The target is a bacterial hemerythrin-like domain-containing protein.

Target sequence: MPLITWGPQILVGIEIVDRQHKRLVDLINELHEAMQENRSAEVLGHTFRELVDYTHTHFRTEENLLQKHGYENYAQHRKEHYIFTDQIEIYRDRFEAGALSVTQLLMEYLRGWLVTHITSSDRAYVPTLRAAGIN

Starting antibody Fv: VH: QVQLQQSGPELVKPGASVKISCKASGYTFTDNYMSWVKQRPGEGPEWIGRILPSDGITSSTGKFKDKATLTADKSSNTAYIHLSSLTSEDSAVYFCARSSLSRGMGYWGQGTTLTVSS VL: DIQMTQSPASLSASVGEAVTITCRLSENGPVYIAWYQQKQGKSPQLLVYREDILAEGVPSRFSGSGSGTQFSLKINSLQPEDFGTYYCQHSMHKPSTFGGGTKLEIK

All structures and binding effects here are computed estimates that still need testing in the lab.

## Round 1: H:Asp55

The first substitution is glutamate in place of H:Asp55, a CDR-H2 residue that forms a salt bridge with the target's Arg94. (H: and L: mark the heavy and light chains, each numbered sequentially; target residues have no prefix.) The predicted complex is about as stable as before, so the starting design remains the reference for comparison.

Glutamate keeps the bridge and also rests against Arg94, while H:Ile57 loses touch with Ala99. Either acid seems able to serve this arginine.

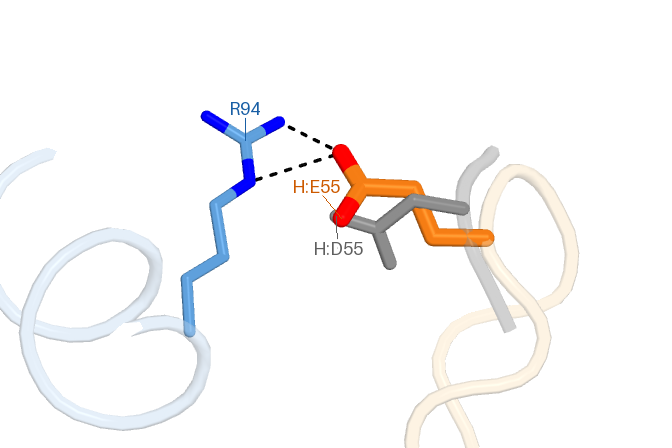
Glutamate in place of H:Asp55 beside Arg94, with the old side chain gray, the new one orange and the target blue. Only one of the repeated predictions is pictured each time, with dashes for its possible hydrogen bonds; the discussion ignores those that don't recur across predictions.

## Round 2: H:Ser100, H:Leu101, L:Asp52 and L:Lys94

Here we examine asparagine in place of H:Ser100, threonine in place of H:Leu101, leucine in place of L:Asp52 and asparagine in place of L:Lys94. In CDR-H3, the serine grazes Asp86 and Glu89, while the leucine lies against Thr85 and Glu89 and hydrogen-bonds to the latter through its backbone. The aspartate brushes Gln67, and the lysine forms salt bridges with Asp93 and Glu96. Predicted binding is diminished, and the reference stands.

Threonine keeps only the packing against Glu89, and the other newcomers make glancing contacts. The lost hydrogen bond and salt bridges may contribute, but no single substitution can be blamed.

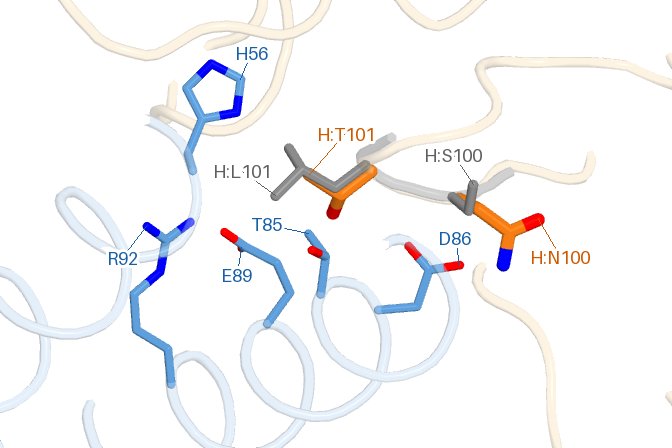
Threonine in place of H:Leu101 and asparagine in place of H:Ser100, with His56, Thr85, Asp86, Glu89 and Arg92.

## Round 3: H:Tyr33 and L:Tyr32

This round puts glutamate in place of H:Tyr33 and alanine in place of L:Tyr32. The CDR-H1 tyrosine sits against Glu89, Ile90 and Asp93 and hydrogen-bonds to Asp93; the CDR-L1 tyrosine leans on His56. Modelled recognition of the target is poorer in this variant, which is dropped.

Alanine makes no lasting contact, and glutamate brings a negative charge close to Asp93. Repulsion and lost aromatic packing are both plausible costs.

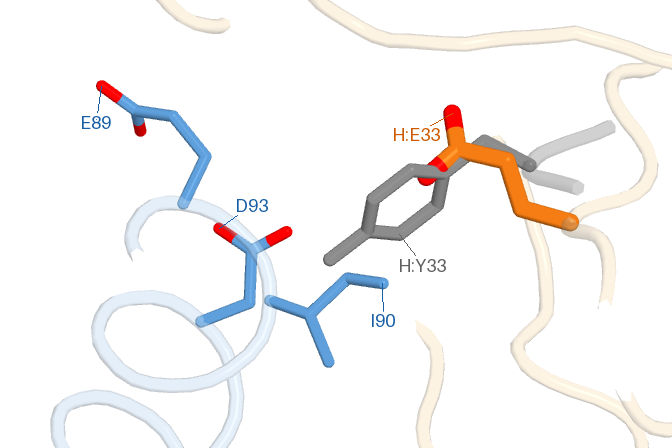
Glutamate in place of H:Tyr33, with Glu89, Ile90 and Asp93.

## Round 4: H:Tyr33

Phenylalanine in place of H:Tyr33 removes only the hydroxyl from the residue that meets Glu89, Ile90 and Asp93. Compared with the reference, predicted binding is weaker, and the tyrosine stays.

The ring still touches Ile90, but the hydrogen bond to Asp93 and the packing against both acids disappear. This suggests that the hydroxyl matters, helping to seat the ring where a hydrophobic side chain meets an acidic patch.

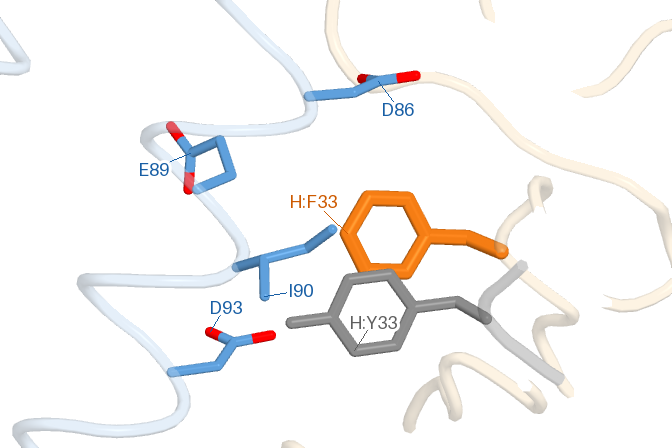
Phenylalanine in place of H:Tyr33, with Asp86, Glu89, Ile90 and Asp93.

## Round 5: H:Tyr33 and H:Ser102

Next come arginine in place of H:Tyr33, the partner of Ile90 and Asp93, and aspartate in place of H:Ser102, which touches Tyr82 and hydrogen-bonds to Asp86 from CDR-H3. The pair is classed as strongly affinity-reducing in the prediction and is discarded.

No reliable binding arrangement emerges, so there are no new contacts to read. An acid beside Asp86 could be repelled, and arginine may be a poor stand-in for the ring, but the effects cannot be separated.

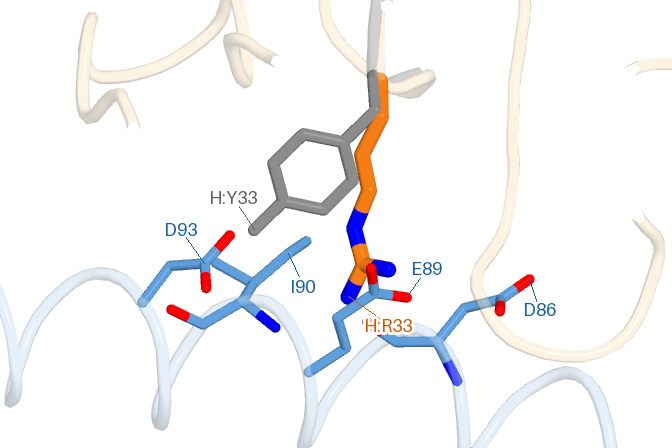
Arginine in place of H:Tyr33, laid onto the earlier design's pose, with Asp86, Glu89, Ile90 and Asp93.

## Round 6: L:Lys94

Valine in place of L:Lys94 takes away the CDR-L3 charge that pairs with Asp93 and Glu96. The computed outcome is essentially flat for binding, and the reference is kept.

Valine finds no stable partner. L:Val31 also loses its backbone hydrogen bond to Arg60, and L:Met92 its contact with His56. The lysine's bridges apparently contribute little overall, as often happens when water competes for charged groups.

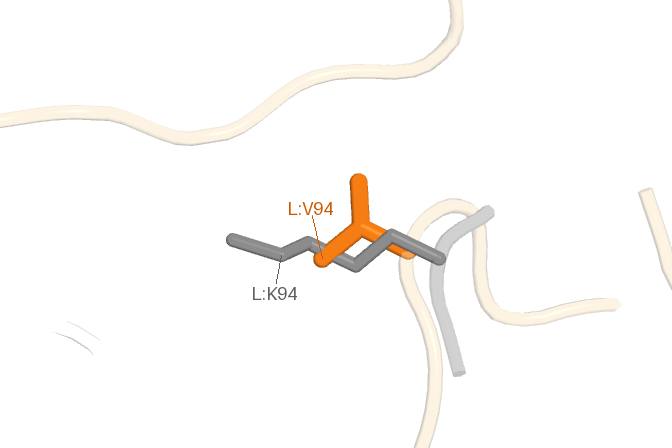
Valine in place of L:Lys94, with the old binder laid onto the new pose and no target residue close enough to draw.

## Round 7: H:Leu101

This substitution is proline in place of H:Leu101, which contacts Thr85 and makes both packing and a backbone hydrogen bond with Glu89. It is predicted to stabilize the complex, and the variant becomes the reference.

Proline retains only the packing against Glu89, and H:Tyr33 no longer lies against Asp93, though their hydrogen bond survives. The contacts do not explain the gain. Proline restricts the backbone, so it may favor a useful CDR-H3 shape in this setting.

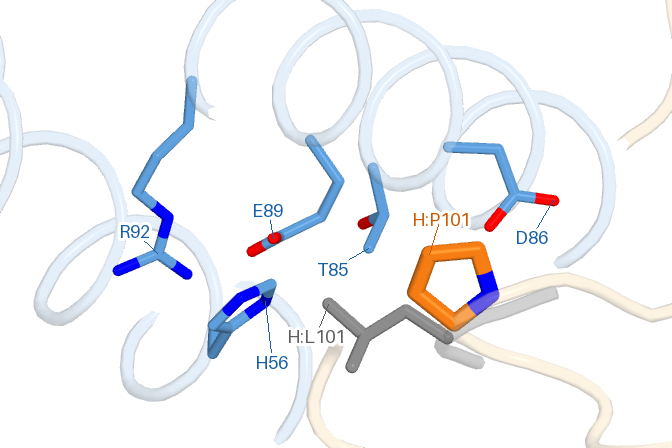
Proline in place of H:Leu101, with His56, Thr85, Asp86, Glu89 and Arg92.

## Round 8: L:Pro30

Here glycine goes in place of L:Pro30, a CDR-L1 residue with no consistent target contact in the reference. Modelled binding is practically unaffected, and the substitution is not carried forward.

Glycine skims Asp53 and His56, and H:Arg50 regains a salt bridge with Glu89. This edge of the interface seems to tolerate a more flexible backbone.

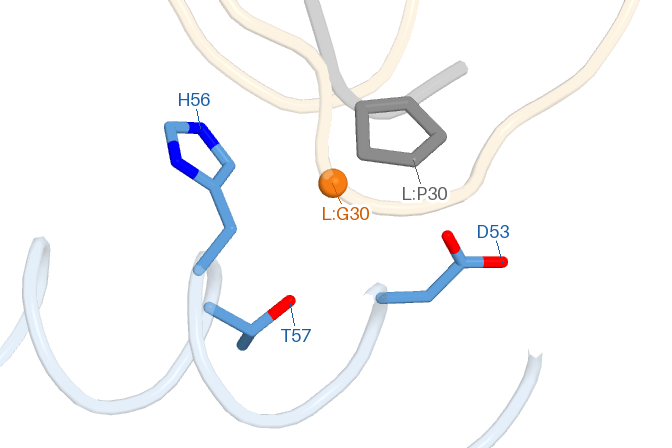
Glycine in place of L:Pro30, with Asp53, His56 and Thr57.

## Round 9: L:Glu51

In CDR-L2, proline goes in place of L:Glu51, which forms a salt bridge with Arg60. Predicted recognition remains intact at about the same level, so the reference does not change.

Proline makes no lasting contact with the target. Like the bridges tested in round 6, this one appears dispensable.

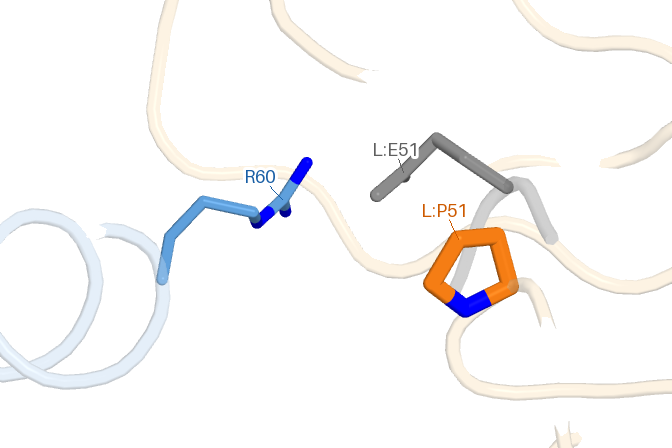
Proline in place of L:Glu51, with Arg60.

## Round 10: H:Ser102

Now lysine goes in place of H:Ser102. In the reference, this serine nestles against Tyr82 and Thr85 and hydrogen-bonds to Asp86 through both backbone and side chain. The variant is predicted to bind far more weakly than the reference and is set aside.

The model cannot place the antibody with confidence. A positive charge might look attractive beside Asp86, but the site probably needs a small side chain that lets the backbone approach closely.

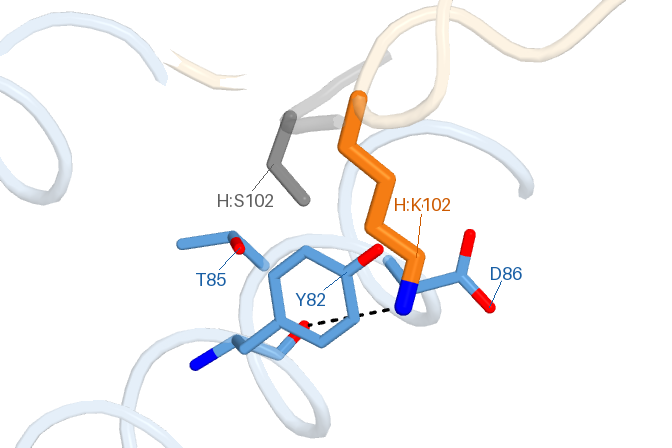
Lysine in place of H:Ser102, with Tyr82, Thr85 and Asp86.

## Round 11: H:Tyr33, H:Arg50, H:Ser102 and L:Asp52

This round combines serine in place of H:Tyr33, serine in place of H:Arg50, aspartate in place of H:Ser102 and asparagine in place of L:Asp52. The tyrosine touches Ile90 and hydrogen-bonds to Asp93, with which the arginine forms a salt bridge. H:Ser102 holds Asp86, and L:Asp52 just reaches Gln67. The prediction classes the set as strongly affinity-reducing, and none of it is kept.

Again there is no trustworthy pose. Disturbing the partners of Asp86 and Asp93 together is a likely cause, though the individual costs are unknown.

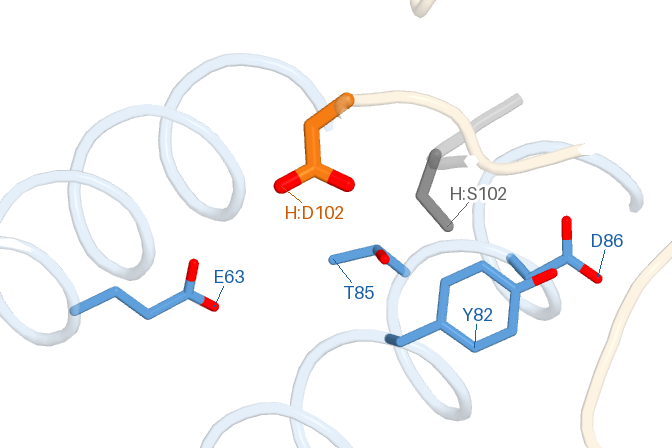
Aspartate in place of H:Ser102, with Glu63, Tyr82, Thr85 and Asp86.

## Round 12: H:Pro101, H:Ser102, L:Ile33 and L:His93

The substitutions are leucine in place of H:Pro101, glutamine in place of H:Ser102, valine in place of L:Ile33 and phenylalanine in place of L:His93. The proline rests on Glu89, the serine engages Tyr82, Thr85 and Asp86, and neither light-chain residue touches the target consistently. The computed outcome is sharply negative for binding, so the reference holds.

Leucine still meets Glu89, and the light-chain replacements stay out of contact. Glutamine touches Tyr82 and hydrogen-bonds to Thr85 but lets go of Asp86, as does H:Ser100. Given round 10, replacing the serine is the leading suspect.

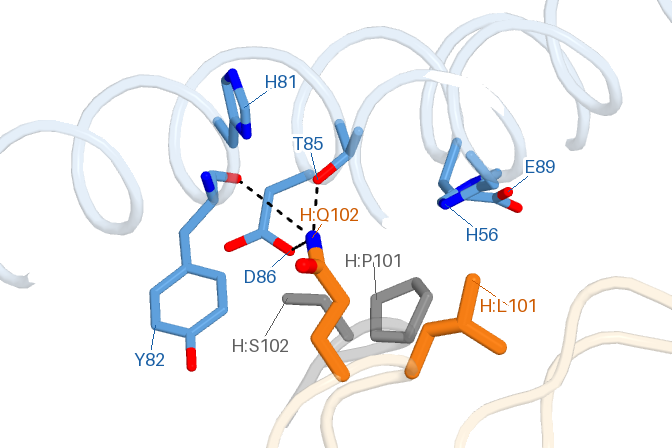
Glutamine in place of H:Ser102 and leucine in place of H:Pro101, with His56, His81, Tyr82, Thr85, Asp86 and Glu89.

## Round 13: H:Leu52 and H:Arg103

This variant has tryptophan in place of H:Leu52, which lies against Ile90 from CDR-H2, and serine in place of H:Arg103, which in the current reference only leans on Tyr82. Together they are predicted to stabilize the complex, and both enter the new reference.

Tryptophan keeps the Ile90 contact, while serine has no regular partner. The broad indole may cover the hydrophobic isoleucine better, but neither substitution is tested alone.

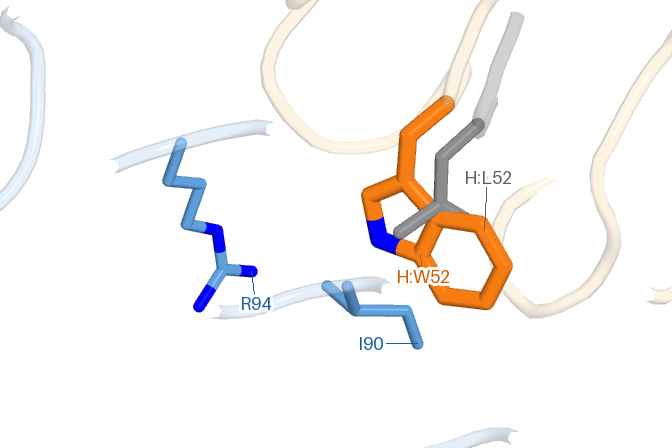
Tryptophan in place of H:Leu52, with Ile90 and Arg94.

## Round 14: H:Pro101, H:Ser103, L:Arg50 and L:Pro95

Here we examine leucine in place of H:Pro101, arginine in place of H:Ser103, tyrosine in place of L:Arg50 and leucine in place of L:Pro95. The first two restore starting residues. H:Pro101 touches Asp86 and Glu89, while L:Arg50, in CDR-L2, lies against Tyr82 and has a backbone-mediated hydrogen bond with Arg78. H:Ser103 and L:Pro95 lack stable contacts. Predicted binding is enhanced, and this variant becomes the reference.

The tyrosine keeps the Arg78 bond, fits against Glu63, Arg78 and Tyr82, and hydrogen-bonds to Glu63. H:Arg103 meets Tyr82 and bridges to Asp86, while H:Leu101 touches Glu89 and hydrogen-bonds to Asp86 through its backbone. L:Leu95 makes no steady contact, and elsewhere H:Trp52 now reaches Arg94. Fuller coverage around Tyr82 and Asp86 plausibly helps, though the credit belongs to the set.

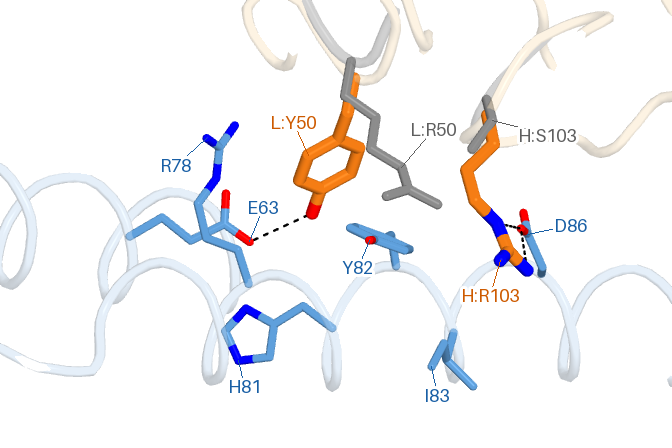
Tyrosine in place of L:Arg50 and arginine in place of H:Ser103, with Glu63, Arg78, His81, Tyr82, Ile83 and Asp86.

## Round 15: L:Val31

Isoleucine in place of L:Val31 enlarges a CDR-L1 residue that only grazes His56. Modelled recognition is about the same, and the reference keeps its valine.

Isoleucine brushes His56 and Arg60, probably too lightly for the extra carbon to matter.

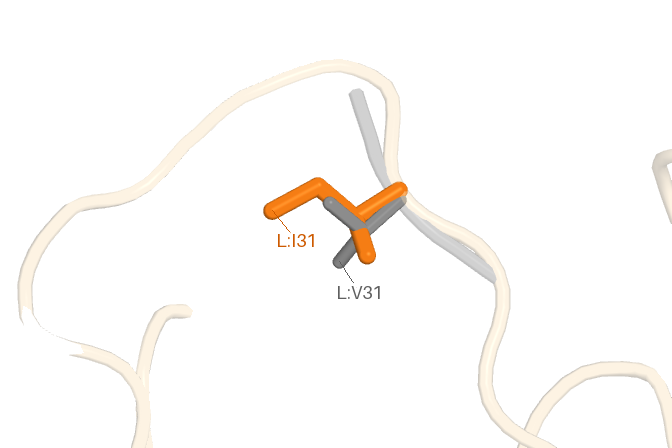
Isoleucine in place of L:Val31, with no target residue close enough to draw.

## Round 16: H:Asp55, H:Arg103, L:Tyr50 and L:Asp52

This round brings asparagine in place of H:Asp55, phenylalanine in place of H:Arg103, arginine in place of L:Tyr50 and glutamate in place of L:Asp52. The heavy-chain aspartate and arginine form salt bridges with Arg94 and Asp86, respectively. The tyrosine spans Glu63, Arg78 and Tyr82, and L:Asp52 now pairs with Arg78. Against the reference, predicted binding is far weaker, and the variant is dropped.

No dependable pose is found. Removing charges and the tyrosine ring at once may be too disruptive, although an earlier reference managed with arginine at L:50.

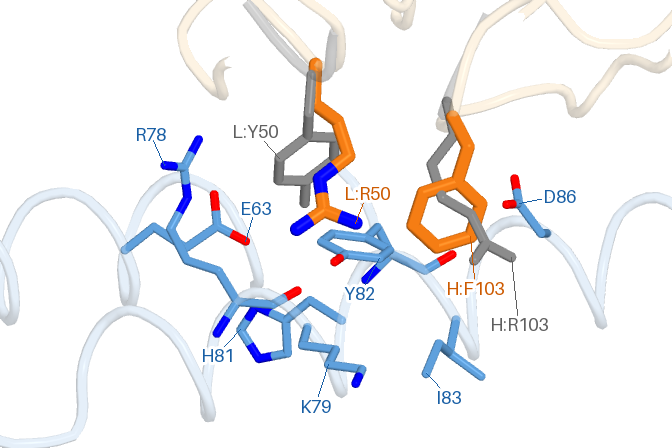
Arginine in place of L:Tyr50 and phenylalanine in place of H:Arg103, laid onto the earlier design's pose, with Glu63, Arg78, Lys79, His81, Tyr82, Ile83 and Asp86.

## Round 17: H:Arg103 and L:Tyr32

Phenylalanine goes in place of H:Arg103, which touches Tyr82 and bridges to Asp86, and arginine in place of L:Tyr32, which rests against His56 and Thr85. The pair is classed as strongly affinity-reducing in the prediction, leaving the reference unchanged.

Phenylalanine lies against Tyr82, Ile83 and Asp86 without a salt bridge. The new arginine trades the tyrosine's packing for a hydrogen bond to His56, and H:Arg50 loses Glu89. Since serine at H:103 was acceptable in round 13, a bulky nonpolar ring beside Asp86, or the loss of L:Tyr32, may matter more than the missing charge.

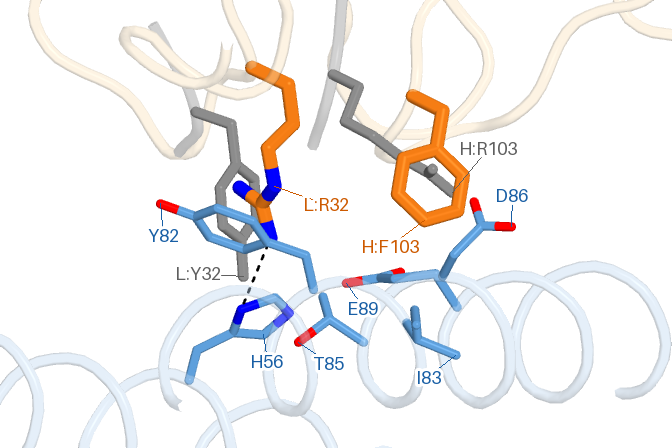
Phenylalanine in place of H:Arg103 and arginine in place of L:Tyr32, with His56, Tyr82, Ile83, Thr85, Asp86 and Glu89.

## What this target wants

The best design comes from round 14 and is predicted to bind far better than the start, with a confidently modelled interface. Its net changes are tryptophan in place of H:Leu52, tyrosine in place of L:Arg50 and leucine in place of L:Pro95.

Final sequence: VH: QVQLQQSGPELVKPGASVKISCKASGYTFTDNYMSWVKQRPGEGPEWIGRIWPSDGITSSTGKFKDKATLTADKSSNTAYIHLSSLTSEDSAVYFCARSSLSRGMGYWGQGTTLTVSS VL: DIQMTQSPASLSASVGEAVTITCRLSENGPVYIAWYQQKQGKSPQLLVYYEDILAEGVPSRFSGSGSGTQFSLKINSLQPEDFGTYYCQHSMHKLSTFGGGTKLEIK

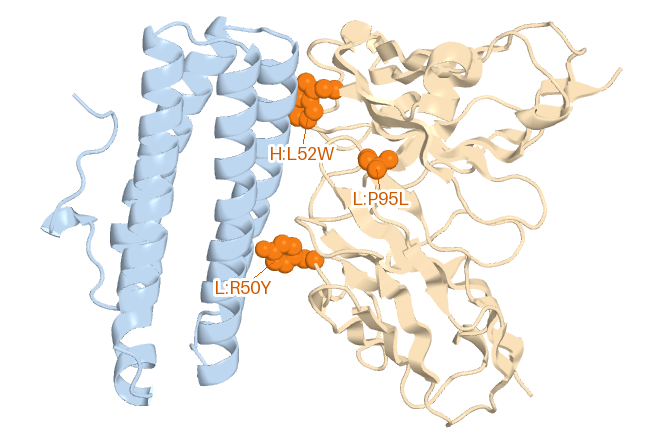
The whole final complex, with the target pale blue, the binder pale orange and the side chains that differ from the start as orange spheres.

The predictions favor a binder that grips the helical stretch from Tyr82 to Arg94. The clearest requirements are a small hydrogen-bonding serine at H:102, facing Asp86, and a tyrosine at H:33, with its ring on Ile90 and its hydroxyl on Asp93. Around them, the best model uses arginines at H:50 and H:103 against the target's acids, an acid at H:55 against Arg94, and leucine at H:101, where proline also works.

Aromatic coverage also appears favored, though the evidence comes from combined substitutions: tryptophan at H:52 over Ile90 and Arg94, tyrosine at L:50 among Glu63, Arg78 and Tyr82, and tyrosine at L:32 against His56. The salt bridges from L:51 and L:94 look optional, and L:30 and L:31 tolerate the changes tried.

The predictions argue against larger or charged residues at H:102 and against losing the hydroxyl at H:33. Less directly, they discourage acids facing Asp86 or Asp93 and phenylalanine at H:103.